Fitting a Nanobody to an Acidic Helical Face of a Dabb Family Protein

The helical site on this Dabb family protein from Rhodobacterales posed a mixed chemical problem. A phenylalanine and a leucine lay among glutamates and aspartates, so a binder had to cover a nonpolar patch bordered by carboxylates, which are costly to take out of water.

Target sequence: MIKHVVLLDLPKNYDEEELFNIMLGIEDLIQTIPGFTKFEHGPNRDFEGMSKAHAYGFICHFADEDTSRQYIVDPGHKAMGQRLVEMCNGGVKGITVIDLDLVAQKSV

Starting nanobody sequence: EVQLLESGGGEVQPGGSLRLSCAASGFTISKYRVHWYRQAPGKQREWVSTISILGLTGYASSVKGRFTISRDNAKNTLYLQMSSLRAEDTAVYYCAKSDGGRPTVNNGKYWGQGTLVTVKP

Predicted structure:
């Protein structure tokens, strides 16, 4: 299972409606990419004070690596990604992408 | 014919609560993105909240934690539960639908007539 985690460096007065429209555009891909099972997003609460540059983030839940690869080349993802680049401080430098390869954890 | 009808507006004191409703007719509310916007006197209309076809919700930072968008697909109705109301929340509240992106501002069939919320100072 892959968690595709994206953190965004946004200007202080960013267009909140545009950001959510981008989130909706990414969520729409659940309907067209098999294995894209869940989408979550929200502001960074930064409780430990270690991530003040990353005001917002989202998580795509992918069943496997093949789903992740399909997402990467998807035109809808590329279109939403370009809109994120246009919003972020420093463009692409304001976008941090983390792909976590998660395994089920059980008591042994 | 597509119609959206808001109700539930009124006067409240600061800290009070209201629940706005938007009854949809002529379309199935769960097949569209549906939104709340508001317009204070002398100000531009501003986005408040959206719920997607799949149930993803989003909120303007000015209302997050105080307002909750929801829908009842059986009643074909969109809701906005407002709590901890402030003077700044005084506005006419509109519901709207869209296929994608922002609702088209020049199409009255995509917008309700509005309901006034007044938070007394």
């Amino acid at each position: 299972m892959i968690k595709h985690v994206v953190l965004l460096d946004l200007p202080k007065n960013y267009d909140e409606e545009e950001l959510f429209n981008i989130m909706l555009g990414i969520e729409d891909l659940i309907q067209t990419i098999p294995g894209f099972t869940k989408f979550e997003h929200g502001p960074n609460r930064d409780f430990e004070g270690m991530s003040k540059a990353h005001a917002y983030g989202f998580i795509c839940h992918f069943a496997d690596e093949d789903t992740s690869r399909q997402y990467i080349v998807d035109p809808g993802h590329k279109a939403m990604g370009q809109r994120l680049v246009e919003m972020c401080n420093g463009g692409v430098k304001g976008i941090t992408v983390i792909d976590l390869d998660l395994v089920a954890q059980k008591s042994v | 014919e597509v119609q959206l009808l808001e109700s539930g507006g009124g006067e409240v004191q600061p800290g009070g609560s209201l629940r706005l409703s938007c009854a949809a007719s002529g379309f199935t509310i769960s097949k569209y993105r549906v939104h709340w916007y508001r317009q204070a006197p002398g100000k531009q209309r501003e986005w408040v909240s959206t719920i997607s076809i799949l149930g993803l919700t989003g909120y303007a930072s000015s209302v997050k934690g105080r307002f909750t968008i929801s829908r009842d697909n059986a009643k074909n109705t969109l809701y906005l539960q407002m709590s901890s109301l402030r003077a700044e929340d005084t506005a006419v509240y509109y519901c709207a639908k869209s296929d994608g992106g922002r609702p088209t501002v020049n199409n009255g069939k995509y917008w309700g007539q509005g309901t006034l919320v007044t938070v007394k100072p």

All structures and effects on binding were computed rather than measured, resting on a prediction model's assessment of the interface. Numbering runs sequentially along each chain, not by an antibody scheme, and all mutations were in the binder.

Initially, binder framework residues Y37, W47 and S61 together met target E16, E17 and F20, while CDR2 lay across target F20, L24 and E27. Binder R33 formed a salt bridge with target D28, and binder R102 with target D15 and E17.

1. The first mutant combined T50Q and L54I in CDR2 with P103N in CDR3. T50 had rested on target F20 and L54 on target E27, while P103 had grazed target E17. Predicted affinity fell sharply relative to the starting sequence, which remained the working design. The binder could not be placed reliably, and no single mutation could be blamed.

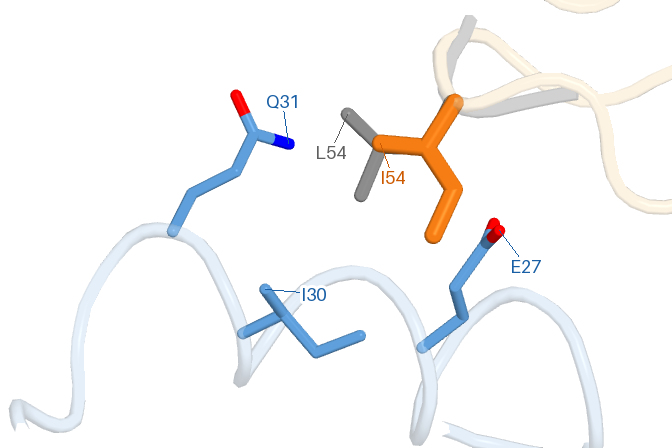
L54I, overlaid on the earlier pose near target E27, I30 and Q31, with the old side chain gray, the new one orange and target residues blue. Throughout, dashed lines are the polar contacts of just the one model drawn; some don't hold up in repeat predictions, and the text doesn't count them.

2. T50N alone altered the threonine lying against target F20. This mutant scored far below the working design and gave no dependable pose. A polar amide was probably a poor substitute for threonine's compact, methyl-bearing branch beside an aromatic ring.

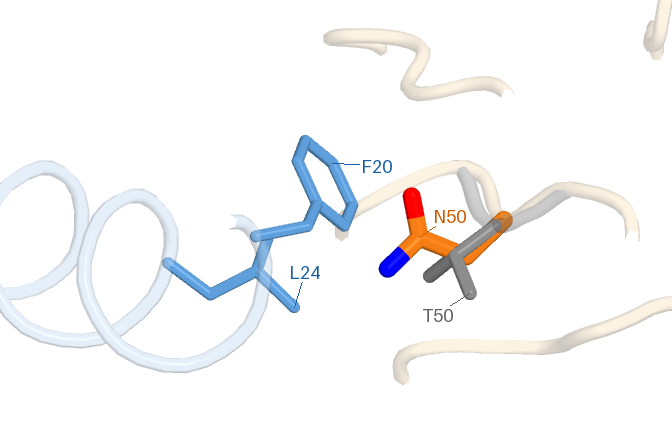
T50N, overlaid on the earlier pose beside target F20 and L24.

3. L54D put a carboxylate in place of the leucine touching target E27. Predicted affinity was essentially unchanged, and the mutation was not kept. D54 sat near the like charge of target D28 in a shifted pose that lacked the binder's R33 salt bridge. New contacts from binder P103 to target L24 and R83 may have offset those costs.

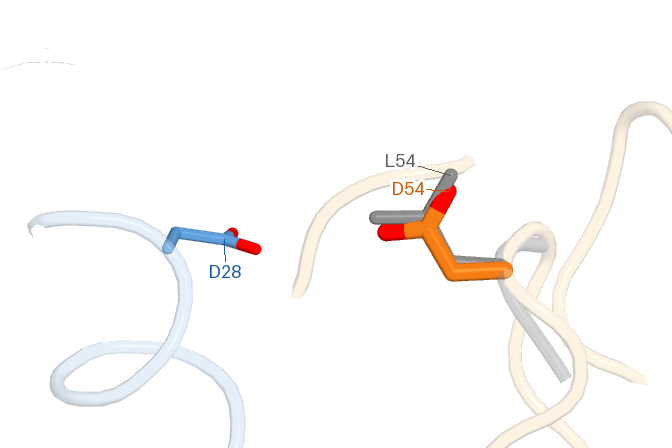
L54D near target D28, with the old binder overlaid on the new pose.

4. T50I and G58A changed two CDR2 neighbors of target F20, which T50 had pressed against and G58 had only brushed. The pair was inferior by the score, and its placement was uncertain. Added bulk near the ring may have been responsible, although the two effects were not separated.

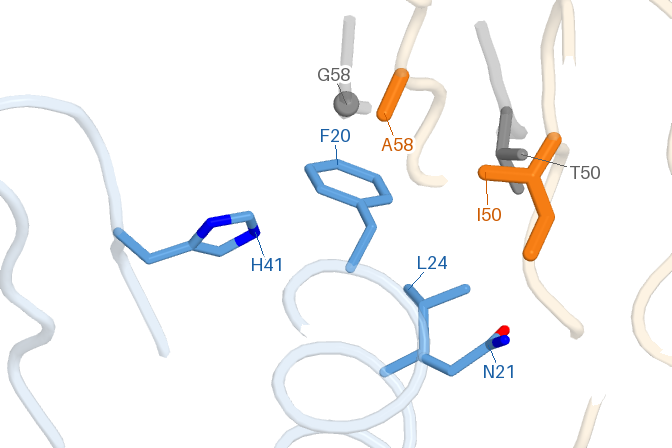
T50I and G58A with target F20, N21, L24 and H41.

5. L56T in CDR2 was paired with G101Q in CDR3. L56 had spanned target F20, L24, E27 and H41, whereas G101 had scarcely reached target N21. Predicted affinity rose greatly, and this became the working design. T56 still lay against target F20, L24 and E27 and now hydrogen-bonded to E27, while Q101 found no lasting partner. As the pose shifted, binder K109 gained a salt bridge to target E17, and those to target D15 and D28 were lost. Threonine plausibly suited this boundary between nonpolar and acidic surface, but its contribution was not isolated.

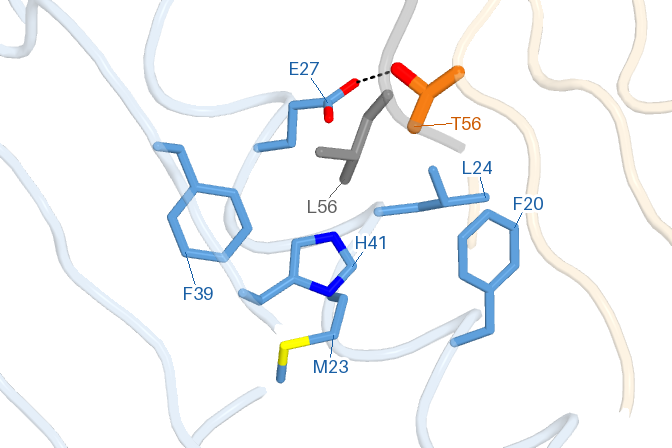
L56T among target F20, L24, E27 and H41.

6. S52W, P103Y and T104W introduced three aromatic side chains. S52 had contacted target L24, P103 had covered target L24, G25 and D28, and T104 had skimmed target R83. The mutant was far inferior to the working design by the score. No trustworthy pose emerged, perhaps because at least one ring crowded the helix.

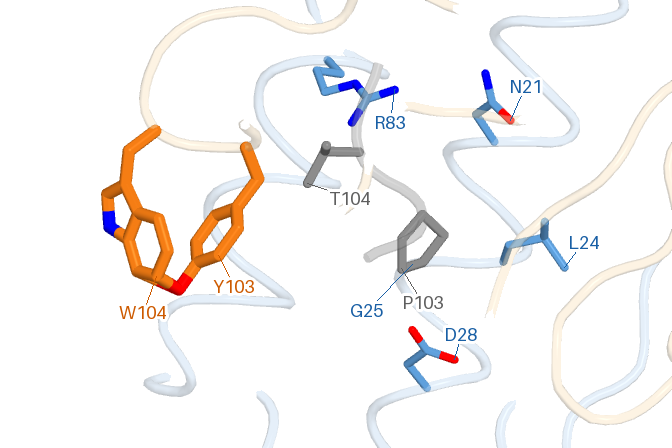
P103Y and T104W, overlaid on the earlier pose near target L24, G25, D28 and R83.

7. T50L and T104H replaced one threonine seated on target F20 and another marginally touching target R83. Predicted affinity fell steeply. L50 met target L24 instead, H104 made no stable contact, and the displaced binder lost its K109 salt bridge. Every replacement of T50 had been larger, suggesting that space there was limited, though H104 may also have contributed.

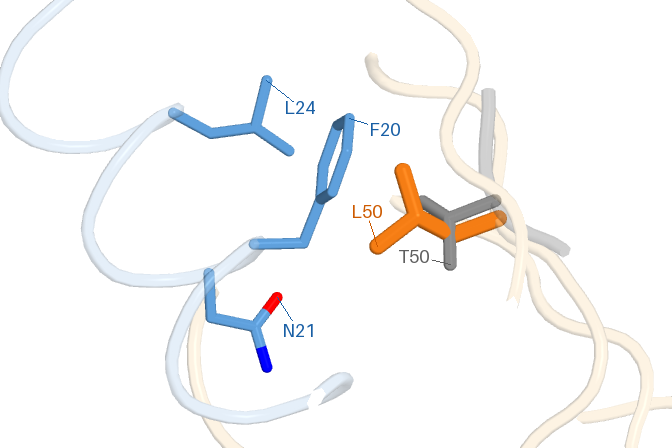
T50L beside target F20, N21 and L24.

8. S52A removed the hydroxyl from a CDR2 serine resting on target L24. The mutant scored level with the working design and was not retained. Alanine made the same contact, so the hydroxyl appeared dispensable.

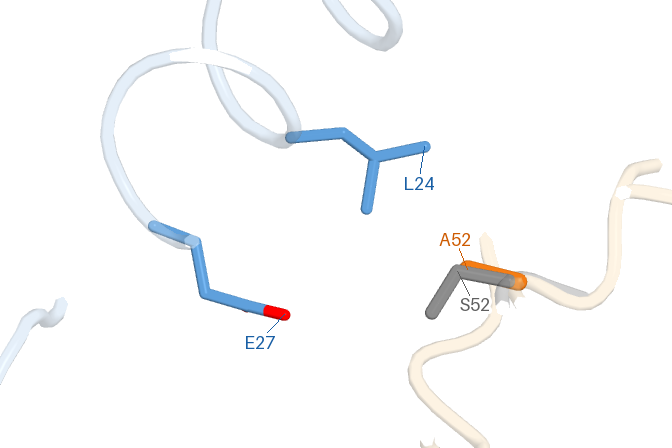
S52A beside target L24 and E27.

9. L54S replaced a leucine that by now only grazed target E27, D28 and Q31. Predicted affinity rose, and the mutation entered the working design. S54 hydrogen-bonded to target E27, probably turning an underused nonpolar position into a partner for the carboxylate. The aspartate tried earlier would normally have been unable to donate such a bond.

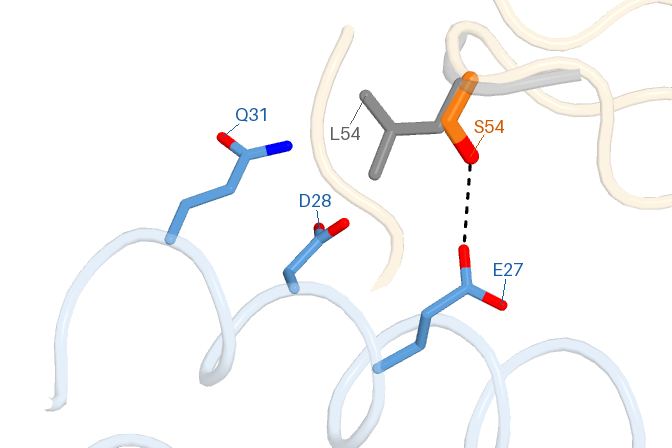
L54S with target E27, D28 and Q31.

10. R33Y in CDR1 was combined with S52A. R33 had been hydrogen-bonded to target N21, and S52 had lain against target L24. The mutant scored below the working design. Both new residues touched target L24, but the N21 bond disappeared and binder P103 lost contact with target G25 and D28, losses that apparently outweighed the added packing.

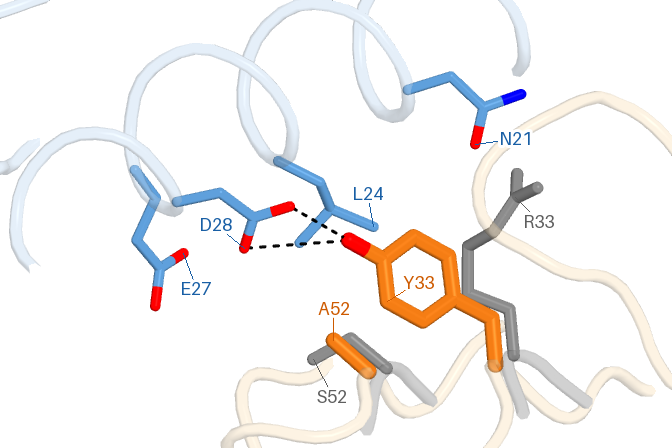
R33Y and S52A with target N21, L24, E27 and D28.

11. R33Y was then made alone, again replacing the partner of target N21. Predicted affinity fell far below that of the working design. Y33 leaned on target L24 without a replacement hydrogen bond, and binder P103 left target G25. The milder loss alongside S52A suggested that a smaller residue 52 helped accommodate the ring.

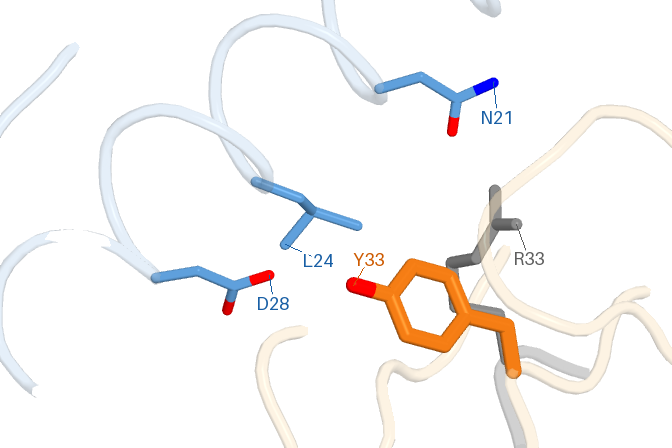
R33Y near target N21, L24 and D28.

12. T57F, T104Y and N106V came together. T104 had rested on target M80, while T57 and N106 had lightly touched target F20 and E18, respectively. By the score, the result was inferior. F57 and Y104 reproduced the old contacts and V106 had no regular partner, which left the decline largely unexplained.

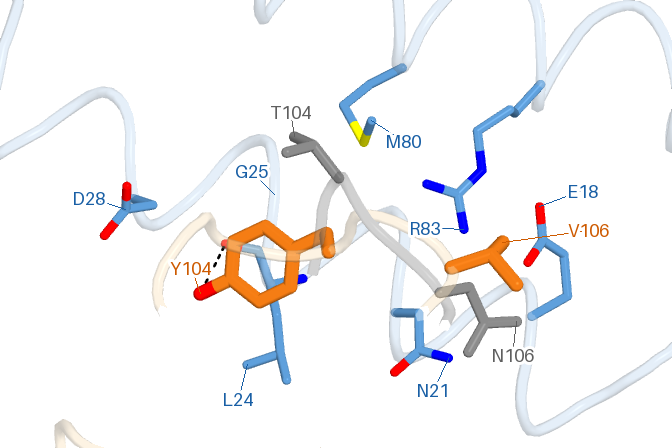
T104Y and N106V with target E18, N21, M80 and R83.

13. T104S, V105T and N106S placed small hydroxyl residues along CDR3. T104 had contacted target M80, V105 had lacked a consistent partner, and N106 had brushed target E18. Predicted affinity held steady, and the working design stood. S104 made a backbone hydrogen bond to target R83, T105 grazed that arginine, and S106 had no persistent contact, apparently an even exchange at the periphery.

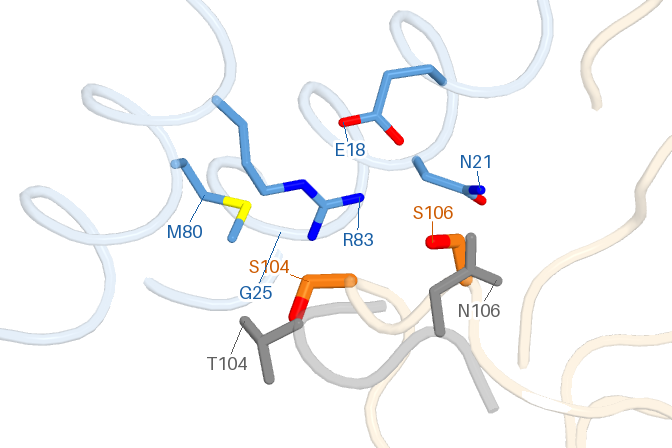
T104S and N106S with target E18, N21, M80 and R83.

14. R33Y was next joined by S52G and G100Q. R33 had bonded to target N21, S52 had touched target L24, and G100 had made no sustained contact. This mutant scored above the working design and replaced it. In a shifted pose, Y33 lay on target L24 and D28 and hydrogen-bonded to D28 and the backbone of target G25, taking over surface from binder P103. G52 scarcely met target L24, and Q100 had no steady partner. Glycine may have given the tyrosine room to align its hydroxyl, although an indirect effect of G100Q could not be excluded.

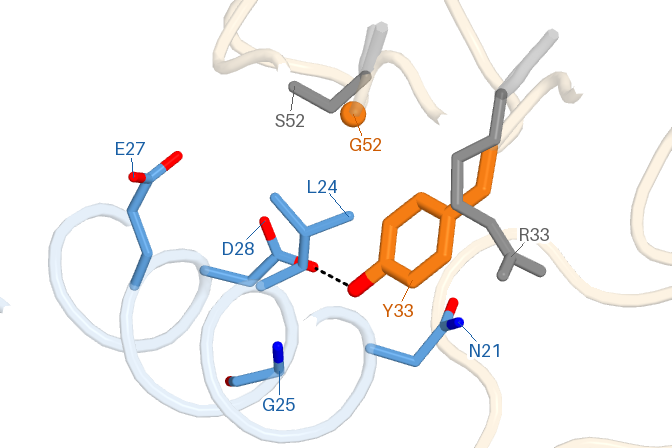
R33Y and S52G with target N21, L24, G25 and D28.

15. H35L replaced a CDR1 histidine in slight contact with target N21. Predicted affinity fell. L35 only skimmed target E17, and although binder P103 regained target L24, binder Y33 lost both that contact and its hydrogen bond to target D28. The histidine may therefore have helped to position the tyrosine.

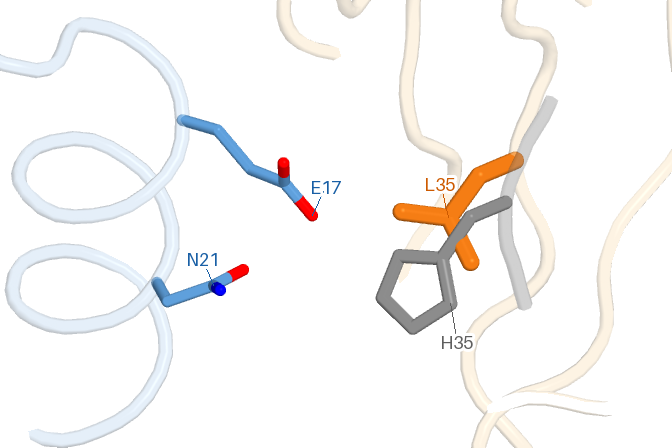
H35L near target E17 and N21.

16. V105E introduced an acid where valine had just reached target R83. The mutant proved inferior to the working design by the score. E105 formed no lasting contact, even with that arginine, and an unpaired negative charge may have been unfavorable near so acidic a surface.

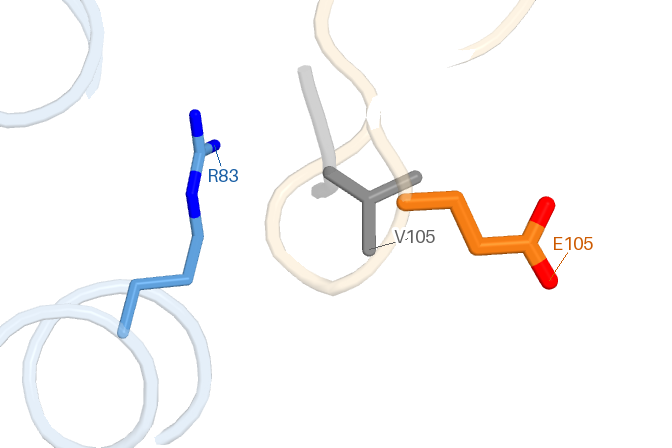
V105E near target R83.

17. T56S removed a methyl group from the threonine that touched target F20, L24 and E27 and hydrogen-bonded to E27. It scored below the working design. Serine preserved the hydrogen bond but lost the packing, implying that the methyl group mattered in its own right.

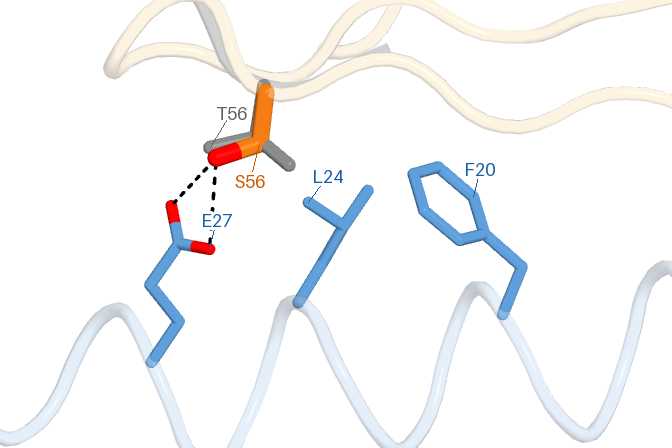
T56S with target F20, L24 and E27.

The best design overall was mutant 14, carrying R33Y, S52G, L54S, L56T, G100Q and G101Q. Its predicted affinity was far above that of the starting nanobody, and its interface was modelled with confidence.

Final sequence: EVQLLESGGGEVQPGGSLRLSCAASGFTISKYYVHWYRQAPGKQREWVSTIGISGTTGYASSVKGRFTISRDNAKNTLYLQMSSLRAEDTAVYYCAKSDQQRPTVNNGKYWGQGTLVTVKP

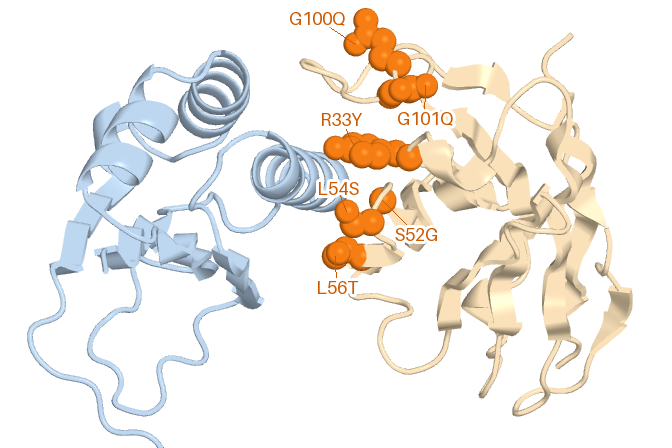
The final complex, with the target pale blue, the binder pale orange and side chains that differ from the start as orange spheres.

The predictions favored a binder that covered target F20 and L24 while offering hydrogen bonds to the surrounding acids. At one end, binder Y37, W47 and S61 engaged target E16, E17 and F20, and binder K109 paired with target E17, although none of these binder positions was varied. In the center, threonine was preferred at binder position 50, against target F20, and at position 56, where it supplied both packing and a bond to target E27. Serine, a small hydrogen-bond donor, suited binder position 54. Tyrosine at binder position 33 reached target L24, G25 and D28, but was favored only alongside G52 and Q100, and fared better with H35 retained.

The predictions disfavored mutants with larger residues at binder position 50, several added aromatics across CDR2 and CDR3, or an unpaired acid at position 105. Overall, they pointed to side chains that combine modest nonpolar contact with a well-placed hydroxyl, and to neighbors small enough to let them settle against the helix.